Interviewer: The target is a DUF2812 domain-containing protein: MNDIVFTLEFDDIYSNDRANKYLQKGWKLLHVGTKLVNSDEPADYETSYVVGANAEQYAEYQKEQEKIKSVEQDIEDWFDNN

The starting antibody Fv, with heavy (HC) and light (LC) chains each numbered sequentially, is: VH: QVQLVQSGAEVKKPGASVKVSCKASGYTFDVFTIHWVRQAPGQGLEWMGYIVVFIGTTGYNEKFKGKATMTSDTSASTAYMELSSLRSDDTAVYYCARISYKNYYVIAYWGQGTTVTVSS VL: DIVMTQSPSTLSASVGDRVTITCKASQSISKKLAWYQQKPGKAPKLLISDASTLQSGVPSRFSGSGSGTEFTLTISSLQPDDFATYFCQQYKSRPLTFGQGTKLEIK

Computed backbone of the complex, before any changes:
């Protein structure tokens, strides 16, 4: 039985590579499919990957995301002031 | 602030190889894909490919498969691109660049460029 | 490959002018288009992503519009710092491709 508590979906040009990052960290591959990502002419399709985390993996993910968000906000603040 | 500092200019003879380095600072290196783009003298920009630095996987422009090899060293926060079997038409400025946090499709922060000159 | 064609190749203008640069894609790229500014001897600088979204730190006189196959970059009141070469770039599909560039020169 899987104890998945959080999922991520990747549907951009890097979707396979981004999914593999989390698979290497022990996350579970939950879904792979073709997704309509833009209905403009012509329609835009991508491979979609969904990965799942248990509670410990999710907590580690949240901590990492907080650090990344903080650093990236500082970078944007620098560009706005210079 | 994001910095991508590239290795210095190189002068090479046809048939040689060159390895350009791209040292990153000011951000979490392994989170962001690095792209390589070249610009021949007086010419436009040409996308060469990317490396997903965390896992080391690459996506090459077909034109540069077999010519370019992209690698990274996460412990050194450095991406590399090696060009093999150099010819005179490989003379160009080579840029490394990082994607945007807000839009992973978009190349946002560029290194200063490395001039590679191939002459006999 | 998606071919990006810019017009004009060279544009002469004066400080204070309103200038428009056009980029045409060989097939629809939705709004997956970026604009870059490049000065001689320097790396490109991102100005606009998603056809119209201004990058942090870019002056508000720059704007972008378009979707599908036709896109424009507009500078509402040209400043001395704006004389440079401008490139569009699509990121809908690999290989990523750039326009050939538009050189904006002082008149």
């Amino acid at each position: 039985m899987n104890d998945i508590v959080f999922t991520l979906e990747f549907d951009d040009i890097y979707s396979n590579d981004r999914a593999n990052k989390y698979l290497q960290k022990g996350w579970k591959l939950l879904h792979v499919g073709t997704k309509l990502v833009n209905s403009d002419e012509p329609a835009d399709y991508e491979t979609s990957y969904v990965v799942g985390a248990n509670a410990e993996q999710y907590a580690e993910y949240q901590k990492e995301q907080e650090k990344i968000k903080s650093v990236e906000q500082d970078i944007e603040d620098w560009f706005d002031n210079n | 602030q994001v910095q991508l500092v590239q290795s210095g200019a190189e002068v090479k003879k046809p048939g040689a190889s060159v390895k350009v380095s791209c040292k990153a600072s000011g951000y979490t290196f392994d989170v962001f894909t690095i792209h390589w783009v070249r610009q021949a003298p007086g010419q436009g920009l040409e996308w060469m490919g990317y490396i997903v630095v965390f896992i080391g996987t690459t996506g090459y422009n077909e034109k540069f498969k077999g010519k370019a090899t992209m690698t990274s060293d996460t412990s050194a926060s450095t991406a590399y691109m090696e060009l093999s079997s150099l010819r005179s038409d490989d003379t160009a400025v080579y840029y490394c660049a990082r994607i945007s946090y807000k839009n992973y499709y978009v190349i946002a922060y560029w290194g200063q460029g490395t001039t590679v000159t191939v002459s006999s | 490959d998606i071919v990006m064609t810019q017009s004009p190749s060279t544009l002469s203008a004066s400080v204070g002018d309103r200038v428009t640069i056009t980029c045409k894609a060989s097939q629809s790229i939705s709004k997956k288009l970026a604009w870059y500014q490049q000065k001689p001897g320097k790396a490109p600088k991102l100005l606009i992503s998603d056809a119209s979204t201004l990058q942090s730190g870019v002056p508000s006189r720059f704007s972008g519009s378009g979707s599908g196959t036709e896109f424009t970059l507009t500078i509402s009141s040209l400043q001395p710092d704006d004389f440079a070469t401008y490139f569009c770039q699509q990121y809908k599909s690999r290989p990523l491709t750039f326009g050939q560039g538009t050189k904006l020169e002082i008149k």

Designer: All structures and binding outcomes here are computational predictions, not experimental measurements.

Interviewer: The first round changes LC K to N at position 92, in CDR-L3. What happens?

Designer: The modelled interaction gets weaker. LC K92 only grazes target I13, D44 and E46, and the variant cannot be placed reliably. Losing a positive charge near two acidic residues may be the cost.

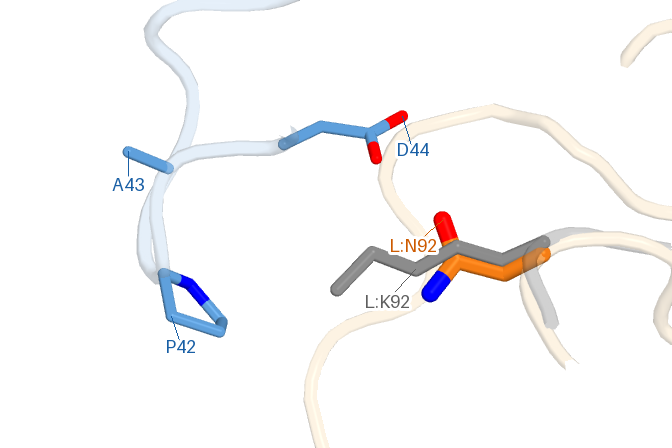
LC K to N at position 92, overlaid on the earlier pose, with the old side chain gray, the new one orange and target P42, A43 and D44 blue. Each close-up shows one of several predicted models, with close polar atoms joined by dashes; the description keeps to bonds found in a majority of the models.

Interviewer: What about HC I to A at position 55, in CDR-H2?

Designer: It is inferior by the score. HC I55 rests against Q24 on a target helix. Alanine may be too short to reach it, though the variant's binding position is uncertain.

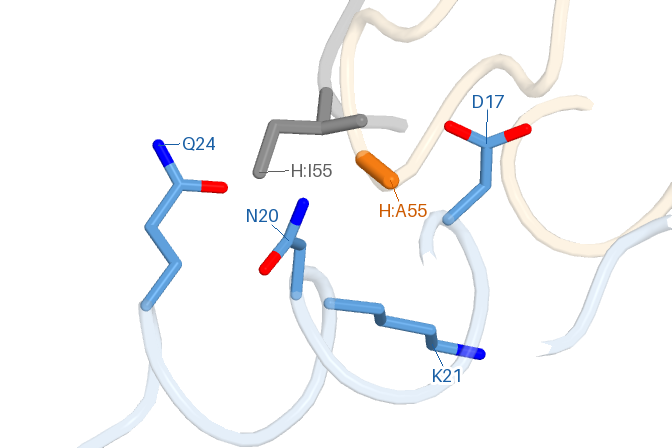
HC I to A at position 55, overlaid on the earlier pose near target D17, N20, K21 and Q24.

Interviewer: And HC Y to L at position 104, in CDR-H3?

Designer: That weakens the modelled interaction. HC Y104 lies against target R18 and makes a backbone hydrogen bond to target Y14. No dependable pose emerges for leucine, but a flat ring plausibly suits the arginine better than a branched side chain.

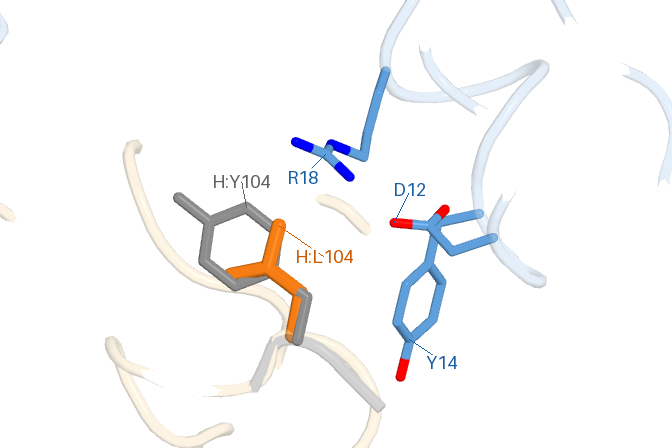
HC Y to L at position 104, overlaid on the earlier pose near target D12, Y14 and R18.

Interviewer: This round pairs HC Y to F at position 105, in CDR-H3, with LC S to G at position 56, in CDR-L2. How does it fare?

Designer: The pair is inferior by the score, so the start remains the working design. HC Y105 contacts target D12, while LC S56 skims target E76, F79 and D80. Both changes remove a hydroxyl, but they come together and leave the pose uncertain, so neither can be singled out.

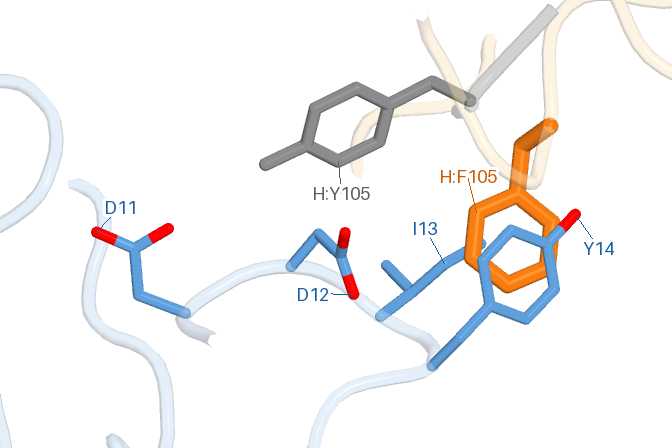
HC Y to F at position 105, overlaid on the earlier pose near target D11, D12, I13 and Y14.

Interviewer: What does HC Y to T at position 105 do?

Designer: The modelled interaction gets much stronger, and the change enters the working design. HC T105 keeps the contact with target D12 and adds one with Y14 in the same loop. Elsewhere, LC K92 gains a salt bridge to target D44 and HC I55 reaches target K21, although HC Y104 loses its backbone hydrogen bond. A smaller side chain may let the target loop settle closer.

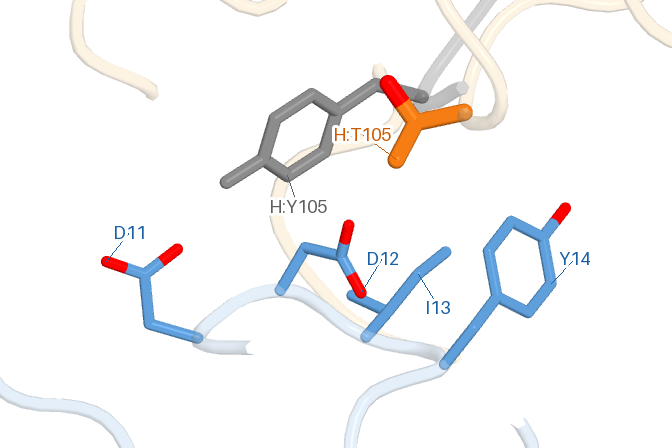
HC Y to T at position 105, beside target D11, D12, I13 and Y14.

Interviewer: Staying in CDR-H3, what about HC K to R at position 102?

Designer: It is superior by the score and is carried forward. The lysine already lies against target E76 and forms a salt bridge with it. Arginine keeps both contacts and adds a hydrogen bond to target Q73. Its broad charged tip probably helps by reaching neighbouring turns of the helix.

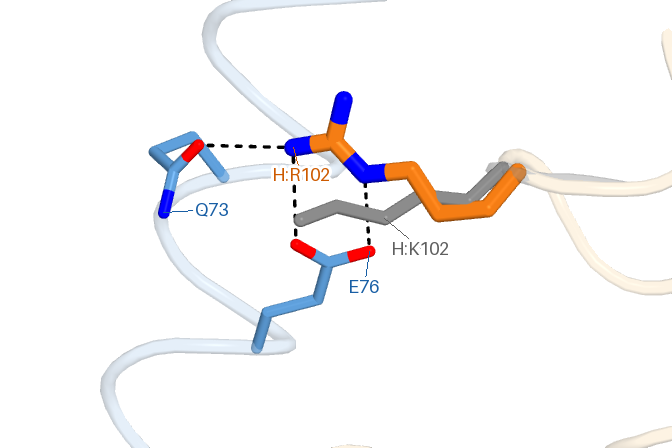
HC K to R at position 102, with target Q73 and E76.

Interviewer: Suppose HC Y to L at position 50, in CDR-H2, comes with LC L to W at position 96, in CDR-L3?

Designer: Then the modelled interaction gets far weaker. HC Y50 sits against target Y14 and D17 and hydrogen bonds to D17, whereas LC L96 hardly meets target I13 and Y14. The variant has no trustworthy pose. Leucine cannot make that bond and tryptophan might crowd the loop, but this round cannot separate the effects.

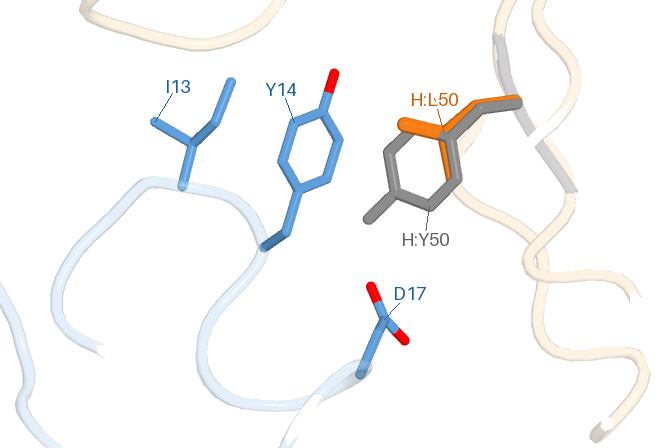
HC Y to L at position 50, overlaid on the earlier pose near target I13, Y14 and D17.

Interviewer: How about HC F to N at position 54, in CDR-H2, with LC R to H at position 94, in CDR-L3?

Designer: Together they strengthen the modelled interaction, and both join the working design. HC F54 leans on target K21 and K25, while asparagine only brushes K21. LC R94 hydrogen bonds to the backbone of target I13, while histidine nestles against I13 and Y14 and hydrogen bonds to Y14.

Nearby, HC Y104 gains contact with target Y14 as HC H35 loses it, HC I55 leaves target N20, and HC T57 loses its hydrogen bond to target D17. The histidine's fit is a plausible explanation, but neither change is tested alone.

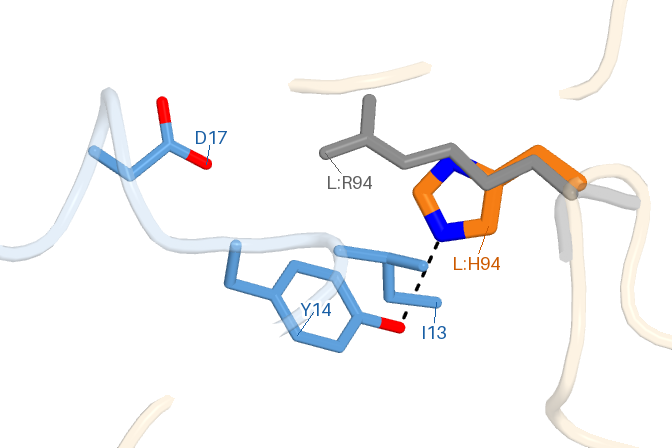
LC R to H at position 94, with target I13, Y14 and D17.

Interviewer: What follows from HC T to N at position 105?

Designer: The score is about level, so threonine stays. Asparagine keeps the contacts with target D12 and Y14 and adds a hydrogen bond to D12. That bond may only repay the cost of shedding water, and either compact polar residue seems to fit.

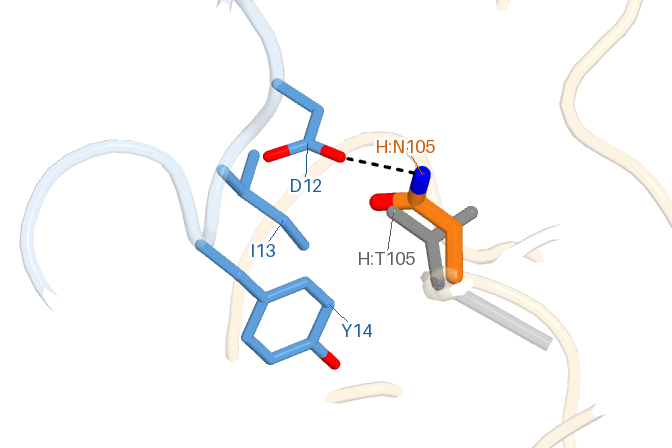
HC T to N at position 105, beside target D12, I13 and Y14.

Interviewer: And HC Y to D at position 104?

Designer: This variant is inferior by the score. The tyrosine lies against target Y14 and R18. Aspartate trades that packing for a salt bridge with R18, but also brings a negative charge close to target D12. The repulsion and the lost ring probably outweigh the new bridge.

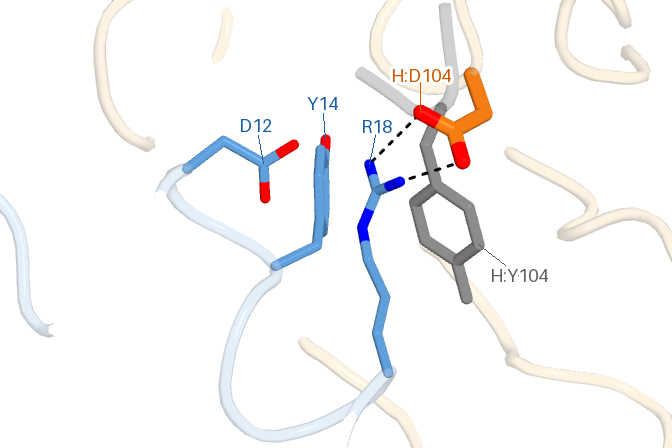
HC Y to D at position 104, with target D12, Y14 and R18.

Interviewer: What happens with HC Y to L at position 50 on its own?

Designer: The modelled interaction becomes much weaker, so this change is damaging even without the LC tryptophan. The complex cannot be modelled with confidence, but the likely losses are the ring's packing against target Y14 and D17 and the hydrogen bond to D17.

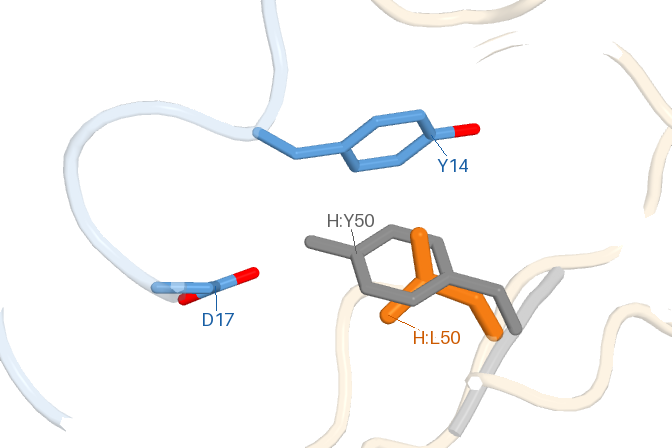
HC Y to L at position 50, with target Y14 and D17.

Interviewer: How does HC I to F at position 55 compare?

Designer: It scores about the same, and isoleucine stays. Phenylalanine keeps the contact with target Q24 and extends to target K21. Taken with the alanine result, this suggests that the position needs some bulk but gains little from more.

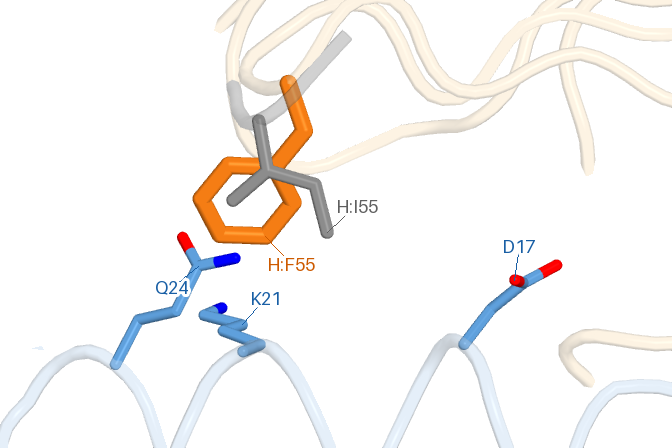
HC I to F at position 55, near target D17, K21 and Q24.

Interviewer: What about LC K to D at position 31, in CDR-L1?

Designer: The modelled interaction is essentially unchanged, and the change is not kept. Neither residue makes a consistent contact with the target, which probably explains why even reversing the charge matters so little.

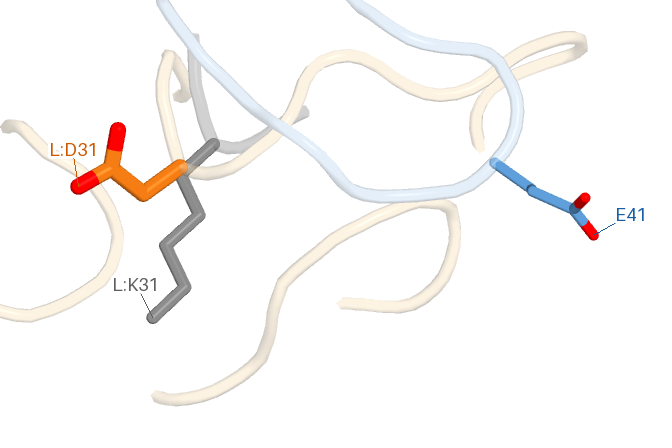
LC K to D at position 31, with target E41.

Interviewer: And HC T to P at position 57, in CDR-H2?

Designer: The two roughly tie by the score, so threonine remains. In the working design it only skims target D17, as does proline, so there seems little to lose. HC I55 gains contact with target K21 without evident benefit.

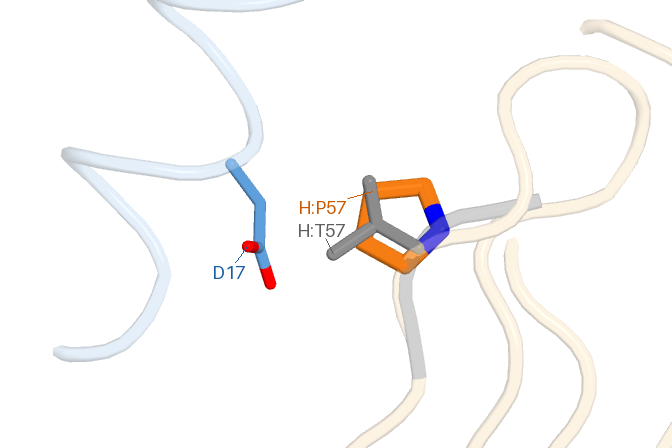
HC T to P at position 57, beside target D17.

Interviewer: In CDR-H1, what does HC F to K at position 32 do?

Designer: It makes the modelled interaction far weaker. HC F32 presses against I68 and E72 on a target helix. Lysine might seem a natural partner for that glutamate, but no convincing bound arrangement appears. The site probably needs the ring's broad nonpolar face more than another charge.

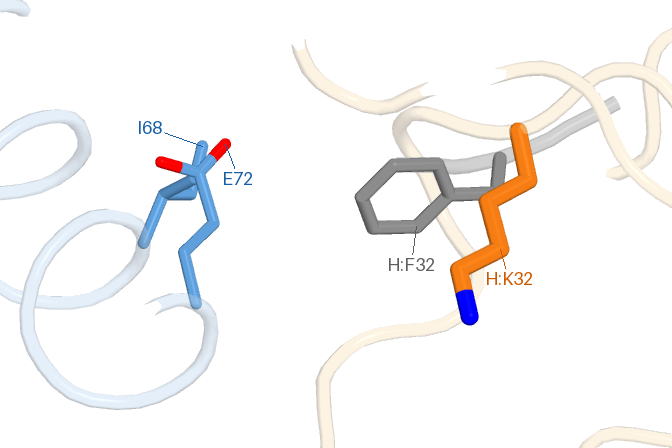
HC F to K at position 32, with target I68 and E72.

Interviewer: In the same loop, what about HC G to I at position 26?

Designer: By the score, it is far inferior. Glycine scarcely touches target V71 and I75, while isoleucine packs against both. However, HC Q1, V2 and F32 lose their packing against target W78, I75 and I68, respectively, and HC D30 approaches the like charge of target E64. HC Q1 does gain a backbone hydrogen bond to target W78, and HC Q3 meets target I75. The added bulk seems to displace a better arrangement.

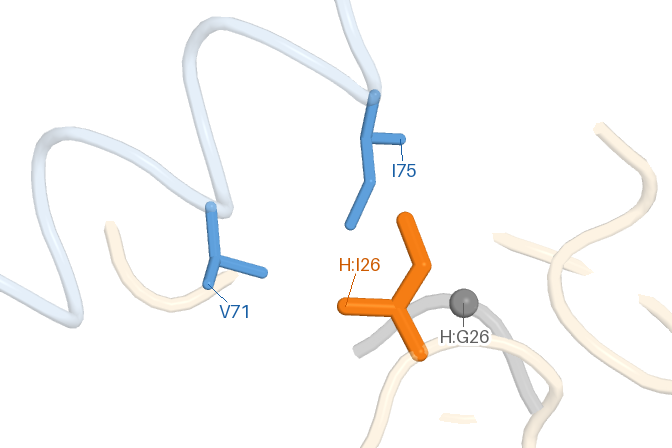
HC G to I at position 26, with target V71 and I75.

Interviewer: What comes of HC Y to W at position 50 together with HC V to K at position 52, both in CDR-H2?

Designer: A much weaker modelled interaction. HC Y50 and V52 both lie against target D17, with the tyrosine also hydrogen bonding to it and contacting target Y14. The variant's placement is unresolved. Larger residues may crowd this patch, but the blame cannot be divided between them.

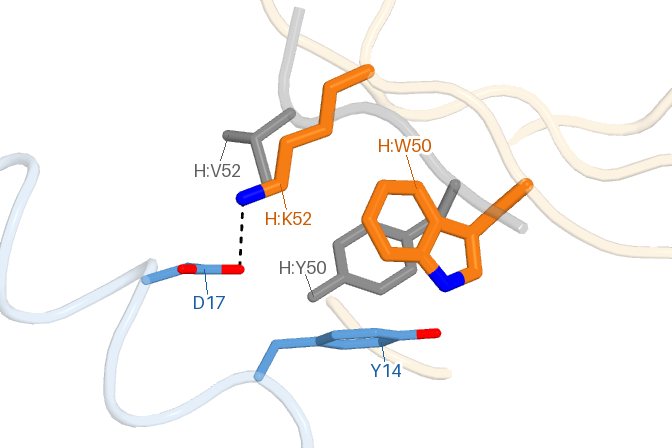
HC Y to W at position 50 and V to K at position 52, with target Y14 and D17.

Interviewer: And HC G to I at position 26 combined with HC R to H at position 102?

Designer: That combination is far inferior by the score. Isoleucine again meets target V71 and I75, while histidine gives up the salt bridge to target E76 and hardly reaches it. HC Q3 and Y109 gain contact with target I75, but HC Q1, V2 and V31 lose their packing against target W78, I75 and I68, respectively. Since the isoleucine is very costly alone, the histidine's share is unclear.

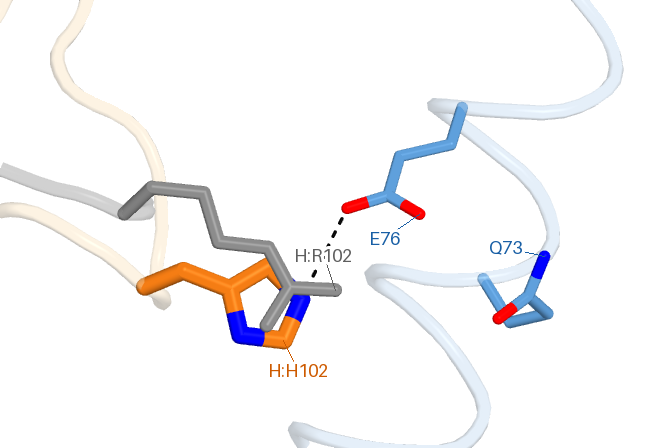
HC R to H at position 102, with target Q73 and E76.

Interviewer: Which design ranks highest overall?

Designer: The one carrying HC F to N at position 54, K to R at position 102 and Y to T at position 105, plus LC R to H at position 94. Its modelled interaction is much stronger than that of the start, and its interface is predicted with confidence.

Its sequence is: VH: QVQLVQSGAEVKKPGASVKVSCKASGYTFDVFTIHWVRQAPGQGLEWMGYIVVNIGTTGYNEKFKGKATMTSDTSASTAYMELSSLRSDDTAVYYCARISYRNYTVIAYWGQGTTVTVSS VL: DIVMTQSPSTLSASVGDRVTITCKASQSISKKLAWYQQKPGKAPKLLISDASTLQSGVPSRFSGSGSGTEFTLTISSLQPDDFATYFCQQYKSHPLTFGQGTKLEIK

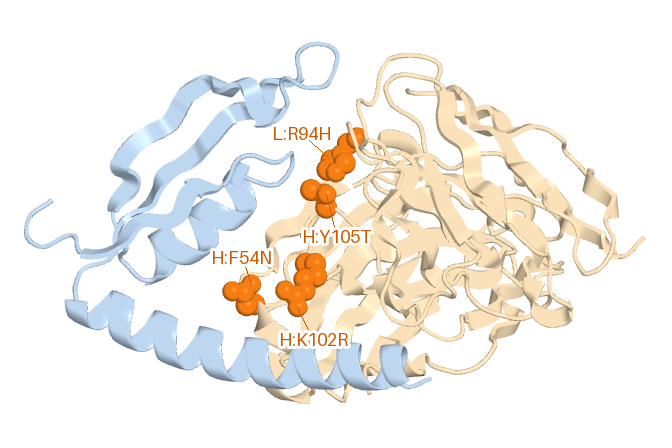
The whole final complex, with the target pale blue, the binder pale orange and side chains that differ from the start as orange spheres.

Interviewer: What does this target want from a binder?

Designer: Around target D12 to R18, the predictions favor tyrosines at HC 50 and 104 and a compact polar residue, threonine or asparagine, at HC 105. LC H94 also fits there, though it is assessed only alongside HC N54. Against target Q24, they favor a sizeable hydrophobic residue at HC 55.

Along the helical stretch from target I68 to D80, they favor phenylalanine at HC 32, glycine at HC 26 and arginine at HC 102, facing target E76. HC Y101 and Y109 add packing and HC R98 pairs with target E72, although no round varies them. Lysine is favored at LC 92, near target D44.

The predictions argue against replacing the aromatic residues at HC 32, 50 and 104 with nonaromatic ones, adding bulk at HC 26 or placing an acid beside target D12. They favor a new contact only when it outweighs what it displaces.